The starting design is a 72-residue helical minibinder that rests mainly its first and fourth helices against an acetyltransferase (GNAT) domain-containing protein from Ruania. All structures and binding outcomes here are computed, and none has been checked by experiment.

Target sequence: MLPVMYGDRRTVHLRAADVVPEPVTLALLRPAVGGSGPASDETARRLLATSTVWVLERDAPVAVVAGGPSEEGWTIRAIAVAQDCRRQGLGRDLIDRLSHLVGGPWLLAETDSDGVGFYRRCGIEVVSLGEKYPGVERFSCRRRV

Starting binder sequence: MSKEVIERNKRILKEFAEKHPEVVEKDPPLKAMIEGLLAFLDFMEKNPPTPEQMEKFLDNYLKVQDVIEEYQ

The predicted pose of the binder on its target:
């Protein structure tokens, strides 16, 4: 008999951004680039144009990651889970899938105090880089893939 | 999927099965899933997968990864 955990896994699908309508991908990316208005839209478009981008889809698009190869492996440049879908393990699921797709040895990110909790919940090692500006602490995040 | 990534994924699966044969042999669905993932990784060495095939591969791999993580 199959164990229940094999049959109960929620179905999500990872889509390359080029098979997802661009406005959908940009809407998912916008929270990750911060701010609002035309500058945020332009930043999201630049990320899409210069990064490898995947969208995680359940009943609807629910998460996005943008990044690319780097000296130490693969660097996440932006990652976001749709606000109404947060804290359901979707970020961890996305990172786990990414870990089996990208070159190594490291999956890397850099974040601030607001983002560090997300990476810790995803099982990713976090190390402070100190304050780059007064009151602005940055963190290096990495996971061996 | 690059050759490096294919070989890394094969190593993860093979090392788990070698280190925990008791877990794998006592769970025929898990054993079948690991064997299927390894066969698909071999397939990918010579054949680019479709998006649908890659999606299924990742879905199944994450189920096995959940088990592997219980033994780390």
């Amino acid at each position: 008999m199959l164990p229940v955990m094999y049959g109960d896994r929620r179905t999500v699908h990872l889509r390359a951004a080029d098979v997802v309508p661009e406005p959908v991908t940009l809407a998912l990316l916008r929270p990750a680039v911060g701010g609002s208005g035309p500058a945020s839209d332009e930043t999201a478009r630049r990320l899409l144009a210069t990064s490898t981008v995947w969208v995680l889809e359940r009943d609807a698009p629910v998460a996005v990651v943008a990044g690319g190869p780097s000296e130490e492996g693969w660097t996440i440049r932006a990652i976001a889970v749709a606000q109404d879908c947060r804290r359901q393990g979707l970020g961890r699921d996305l990172i786990d899938r990414l870990s089996h797709l990208v070159g190594g040895p490291w999956l890397l990110a850099e974040t601030d105090s607001d983002g560090v909790g997300f990476y810790r919940r995803c099982g990713i090692e976090v190390v402070s880089l100190g304050e780059k500006y007064p009151g602005v602490e940055r963190f290096s995040c990495r996971r061996r893939v | 999927m690059s050759k490096e990534v294919i070989e890394r994924n094969k190593r993860i699966l093979k090392e788990f099965a070698e280190k925990h044969p008791e877990v794998v042999e006592k769970d025929p669905p898990l054993k079948a899933m690991i064997e299927g993932l390894l066969a698909f990784l071999d397939f990918m060495e010579k054949n680019p997968p479709t998006p649908e095939q890659m999606e299924k591969f990742l879905d199944n791999y994450l189920k096995v990864q959940d088990v592997i993580e219980e033994y780390q």

Binder helix 1 meets the end of a target helix, around target His100 and Leu101, and the loop that follows. Helix 4 lies against the same target helix and pairs acidic side chains with target Arg9, Arg15, Arg92 and Arg97. Below, residues belong to the binder unless marked as the target's. Each mutant is made from, and compared with, the working design, meaning the best so far.

What does R8Y+K63R do to the starting design?

Prediction: Computed binding goes down sharply. Arg8 normally hydrogen-bonds to the backbone of target Ser99 and Val102, while Lys63 rests against target Tyr6. The mutant has no reliable placement. Tyrosine probably cannot reproduce arginine's hydrogen bonds, though either replacement could contribute.

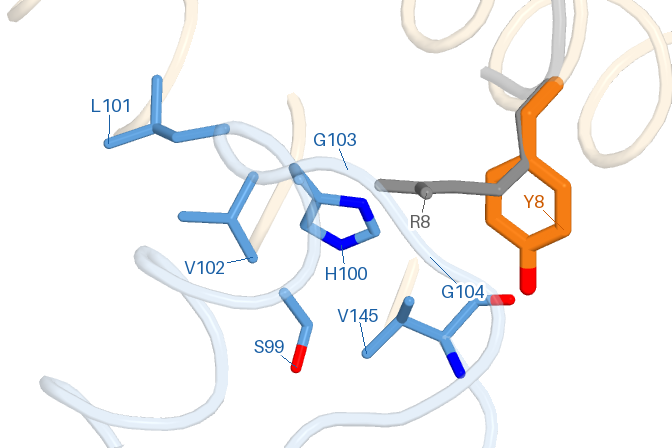
R8Y is overlaid on the earlier pose near target Ser99, Val102 and Val145, with the old side chain gray, the new one orange and target residues blue. Here and below, any dashes link polar atoms that lie close in one sampled model; a bond that most other predictions lack is treated as absent in the text.

How does L30I+L58W+K63E fare?

Prediction: It is expected to be very damaging. In the working design, Leu58 sits against target Leu101, while Lys63 and, marginally, Leu30 touch target Tyr6. Tryptophan may be too bulky here, but the mutant's position is too uncertain to tell.

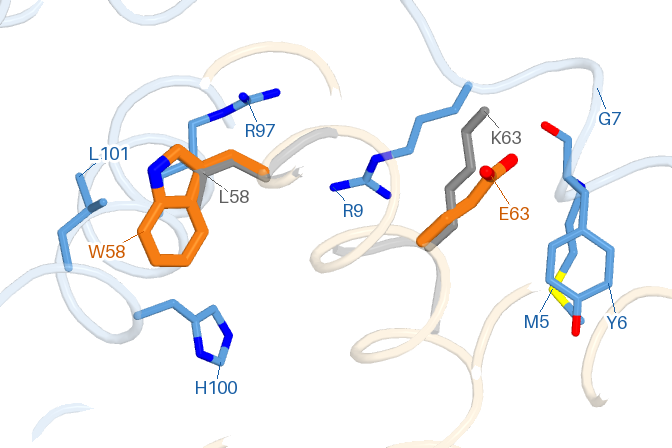
L58W+K63E is overlaid on the earlier pose near target Tyr6, Arg97 and Leu101.

What about V5D+D66P?

Prediction: Modelled binding is greatly reduced, with no dependable pose. Aspartate puts a charge where Val5 meets target Leu101. Proline removes Asp66's salt bridge to target Arg9 and may distort helix 4. Either could explain the loss.

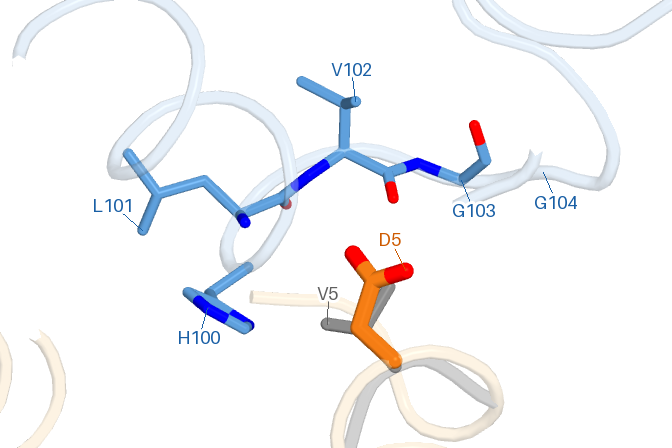
V5D is superimposed on the earlier pose beside target Leu101 and Val102.

What happens with Y61F?

Prediction: Computed binding goes up, and this becomes the working design. Both rings lie against target His100, so the tyrosine hydroxyl appears unnecessary. Elsewhere, Glu4 gains a hydrogen bond to the backbone of target Gly104, while Gln65 loses one to target His100.

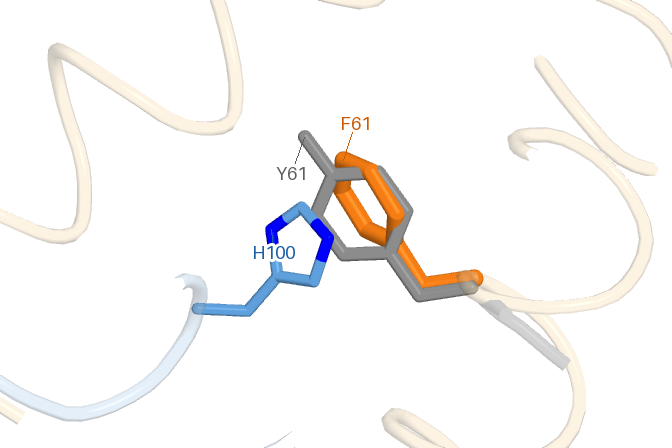
Y61F is shown beside target His100.

How does the design respond to L62E+K63I?

Prediction: Modelled binding falls steeply, and no clear pose emerges. Leu62 nestles among target Arg9, Asp96 and Arg97, whereas Lys63 now only grazes the target. Glutamate may sacrifice nonpolar packing and repel target Asp96, although its effect is not isolated.

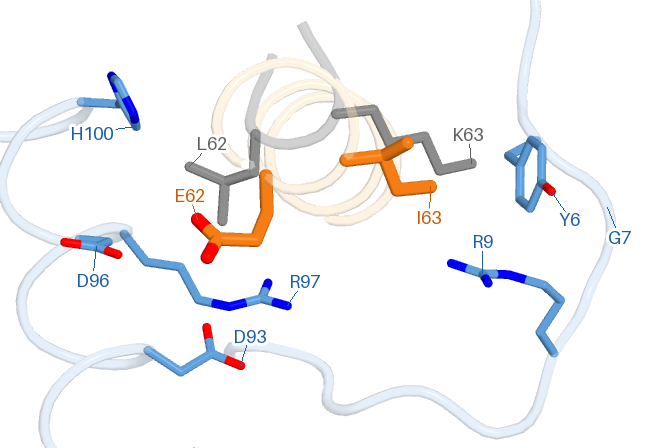
L62E+K63I is shown with target Tyr6, Arg9, Asp96 and Arg97.

What follows from M54Y+D66Q?

Prediction: The pair is predicted to be highly damaging and leaves the placement unresolved. A rigid ring replaces flexible Met54 against target Leu101, and neutral glutamine cannot keep Asp66's salt bridge to target Arg9. Both changes may matter.

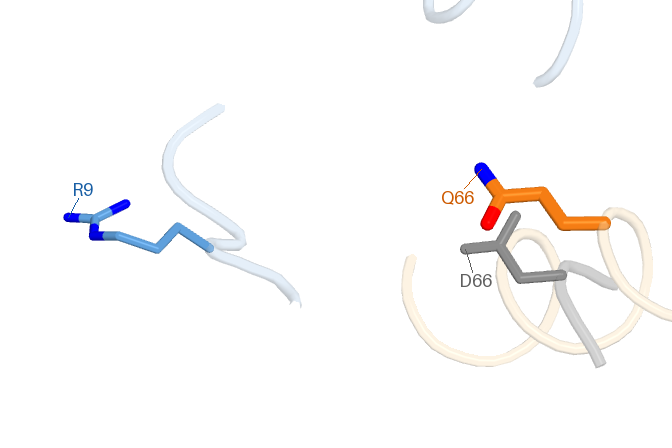
D66Q appears next to target Arg9.

What is the effect of N9M+V24L?

Prediction: Computed binding drops a long way, with no trustworthy pose. Asn9 hydrogen-bonds to both the backbone and side chain of target His100, which methionine cannot match. Val24 makes no lasting target contact, so N9M is the likelier cause.

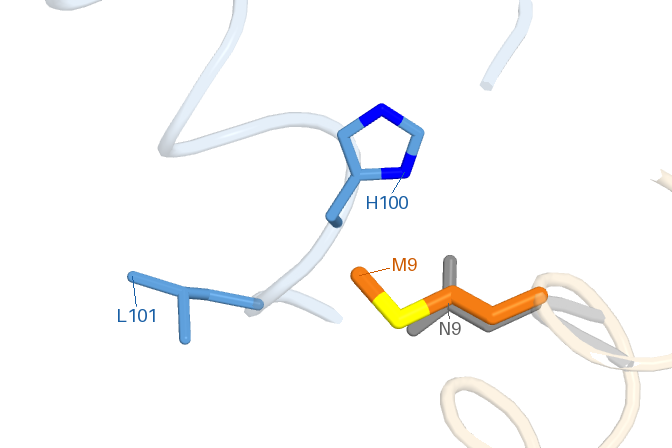
N9M is overlaid on the earlier pose beside target His100 and Leu101.

How does K56E+D59E+K63E compare?

Prediction: Modelled binding is improved, and all three replacements carry forward. Position 59 trades a salt bridge to target Arg97 for packing against target Arg10 and a hydrogen bond to target His13. Glu63, unlike the loosely engaged lysine, lies against target Arg9 and Arg10 and forms a salt bridge with the latter. Asn60 also gains a hydrogen bond to target Arg10, while Glu56 has no stable contact. Added negative charge plausibly suits this arginine pair, though no single replacement can take the credit.

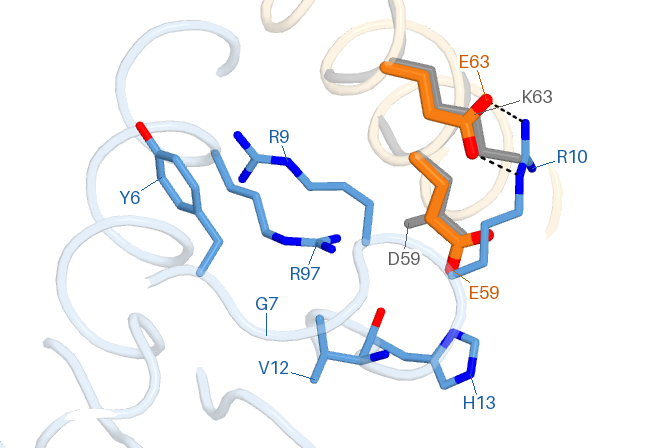
D59E+K63E is shown with target Arg9, Arg10, His13 and Arg97.

What does N9Q+Q65Y do?

Prediction: It is expected to be severely damaging, and the binder cannot be placed reliably. Glutamine keeps Asn9's amide but may be too long for the same hydrogen bonds to target His100. Tyrosine also adds bulk where Gln65 only brushes that histidine.

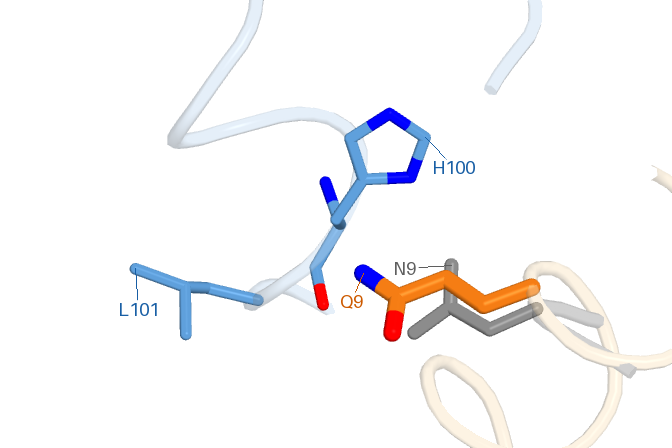
N9Q is superimposed on the earlier pose near target His100 and Leu101.

What comes of R8Y+F61M+E63K?

Prediction: Computed binding goes down heavily, leaving no convincing pose. The mutant gives up Arg8's hydrogen-bonding group, swaps the ring against target His100 for a flexible chain, and reverses the charge facing target Arg10. Their shares cannot be separated.

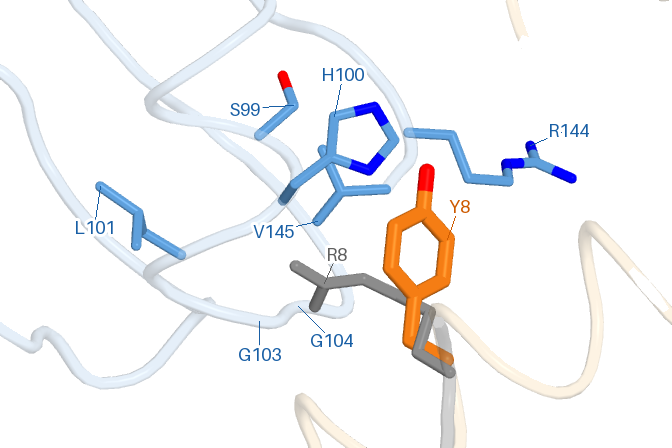
R8Y appears with target Ser99, Gly103 and Val145.

How does E55Y+F61Y turn out?

Prediction: Modelled binding is much reduced. Tyr55 packs against target Leu14 and Arg15 and hydrogen-bonds to the backbone of target Ala16, but the salt bridge to target Arg15 is gone. Tyr61 still touches target His100, yet undoes an earlier gain. The new contacts apparently do not compensate.

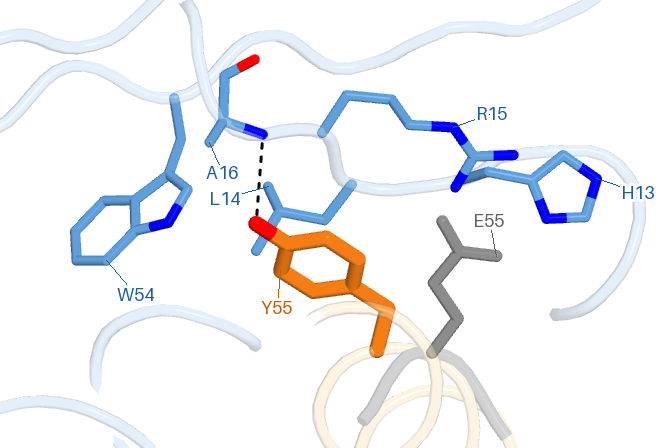
E55Y is shown beside target Leu14, Arg15 and Ala16.

And R8F+E59D?

Prediction: The pair is predicted to be very damaging, with the pose uncertain. Phenylalanine cannot supply Arg8's hydrogen bonds to the target backbone. Aspartate keeps Glu59's charge but may fall short of target Arg10 and His13.

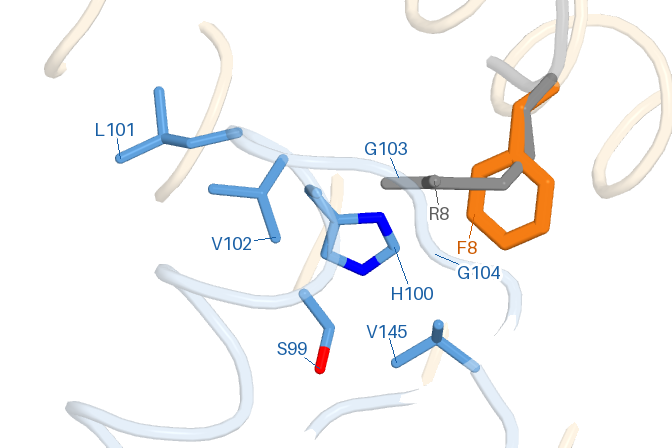
R8F is overlaid on the earlier pose near target Ser99, Val102 and Val145.

What changes with L58E+E63D?

Prediction: Computed binding goes down sharply. Glu58 keeps contact with target Leu101 and forms a salt bridge to target Arg97, while Asp63 retains the bridge to target Arg10. However, the binder shifts, bringing helix 3 against target Pro3 and Met5. Asn9 loses its hydrogen bond to the target His100 side chain, Asn60 its bond to target Arg10, and Met54 its contact with target Leu101. The new ion pair seems not to repay this rearrangement.

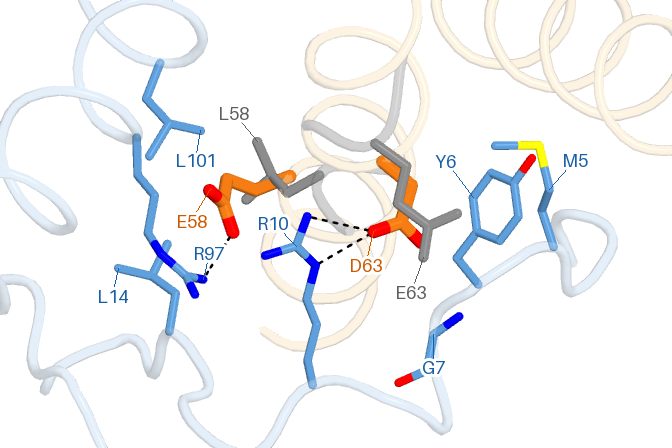
L58E+E63D is shown with target Arg10, Leu14, Arg97 and Leu101.

Where does R8L+I12L+E63Q's predecessor in this series, F40M+F61V, stand?

Prediction: F40M+F61V is predicted to be advantageous, and both replacements join the working design. Valine keeps the contact with target His100, suggesting that a ring is unnecessary at position 61. Position 40 has no steady target contact before or after, so the contacts do not explain the gain.

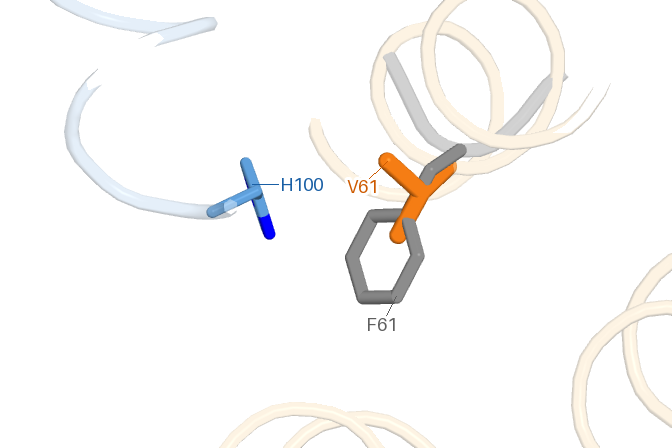
F61V appears beside target His100.

How does R8L+I12L+E63Q fare?

Prediction: Modelled binding is greatly reduced. Leu8 touches target Gly103 but lacks arginine's backbone hydrogen bonds, and position 12 still only skims target His100. Gln63 loses the salt bridge to target Arg10, and Glu59 its hydrogen bond to target His13. These polar losses probably account for the drop.

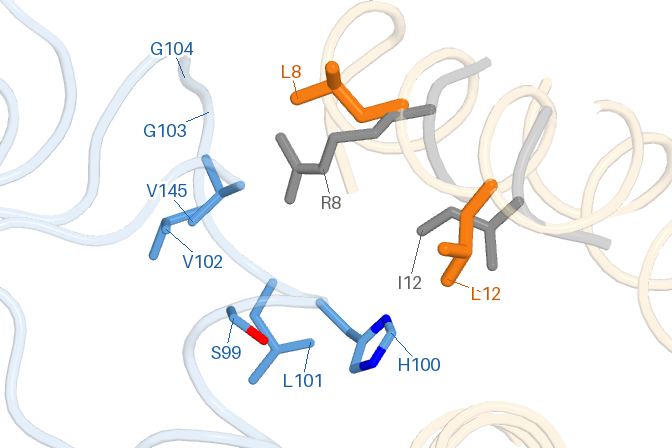
R8L+I12L is shown with target Ser99, His100, Val102 and Gly103.

What does L62M do?

Prediction: Computed binding goes down. Methionine meets target Arg9, Asp96 and Arg97 just as leucine does, so the contacts offer no explanation. Branched, less flexible leucine may simply fit better.

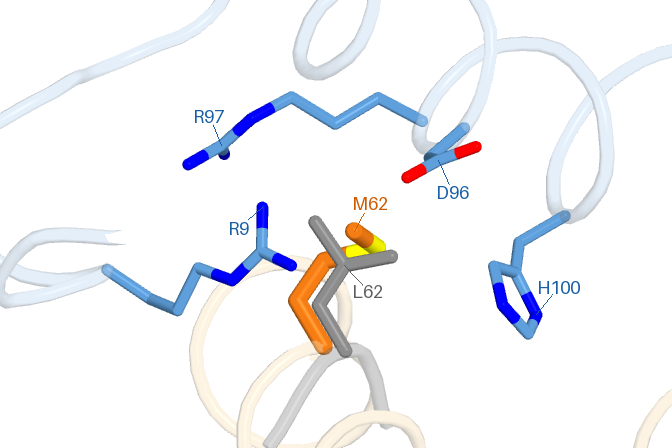
L62M appears among target Arg9, Asp96, Arg97 and His100.

What about F57W+E70F?

Prediction: Modelled binding is improved, and both replacements are kept. Trp57 packs against target His100, which Phe57 scarcely reaches. Position 70 remains without a stable contact, and Met54 loses its packing against target Leu101. The larger ring is a plausible source of the gain, but is not tested alone.

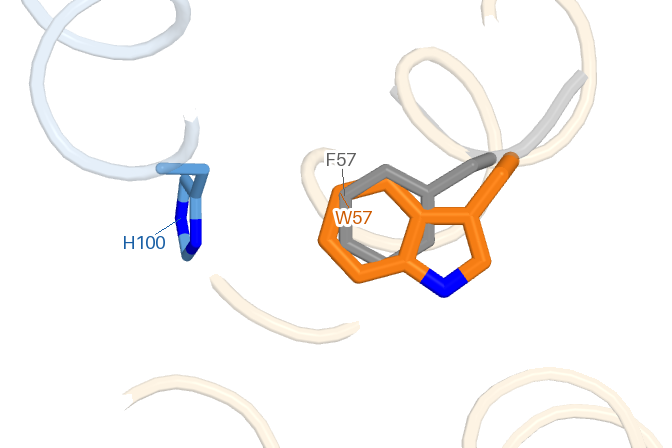
F57W is shown next to target His100.

What happens with L62I+Q65R?

Prediction: The pair is expected to be highly damaging and gives no reliable pose. Isoleucine reshapes the side chain lodged among target Arg9, Asp96 and Arg97. Gln65 by now hydrogen-bonds to target Asp96 and His100, and a longer, positive arginine may fit poorly on this arginine-rich surface.

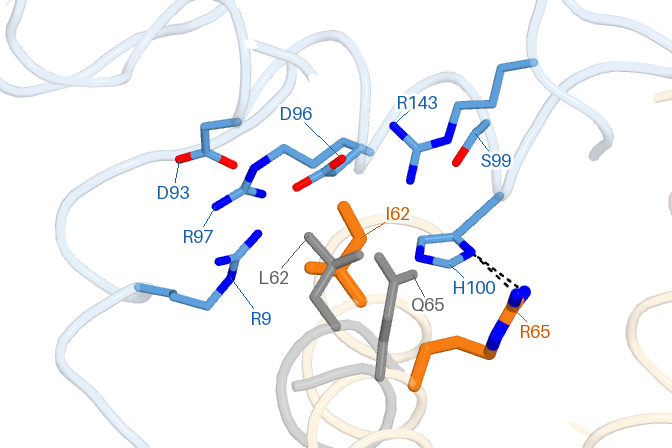
L62I+Q65R is shown with target Arg9, Asp96, Arg97 and His100.

Which design is best overall?

It carries F40M+K56E+F57W+D59E+Y61V+K63E+E70F. Its predicted binding is far better than the starting design's, and its interface is modelled with confidence.

Final binder sequence: MSKEVIERNKRILKEFAEKHPEVVEKDPPLKAMIEGLLAMLDFMEKNPPTPEQMEEWLENVLEVQDVIEFYQ

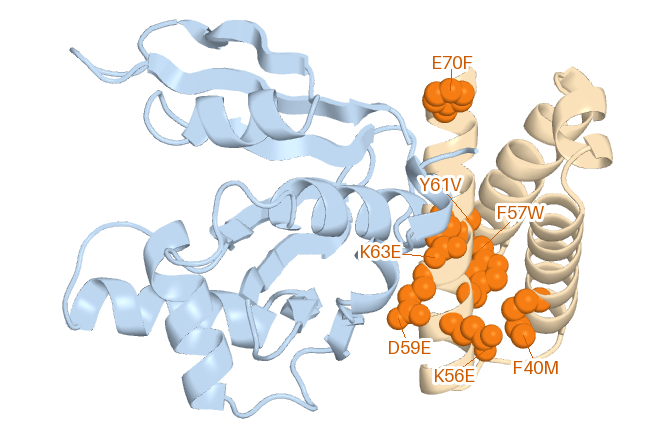
The final complex shows the target in pale blue and the binder in pale orange, with side chains that differ from the start as orange spheres.

What does this target want from a binder?

The predictions favor a close fit around target His100 and Leu101. On helix 1, that means Arg8 bonding to the target backbone, a short amide at Asn9 and nonpolar Val5. On helix 4, it means leucines at 58 and 62, with Trp57, a nonpolar residue at 61 and hydrogen-bonding Gln65 around target His100. They also favor acids facing the target's arginines: Glu55 for target Arg15, Glu59 and Glu63 for target Arg10, and Asp66 for target Arg9.

The predictions argue against aromatic or aliphatic replacements for Arg8, longer side chains at 9, charges at 5, 58 or 62, and removing those acids. Most of these warnings come from combined replacements, and only the preferences for phenylalanine over tyrosine at 61 and leucine over methionine at 62 are isolated.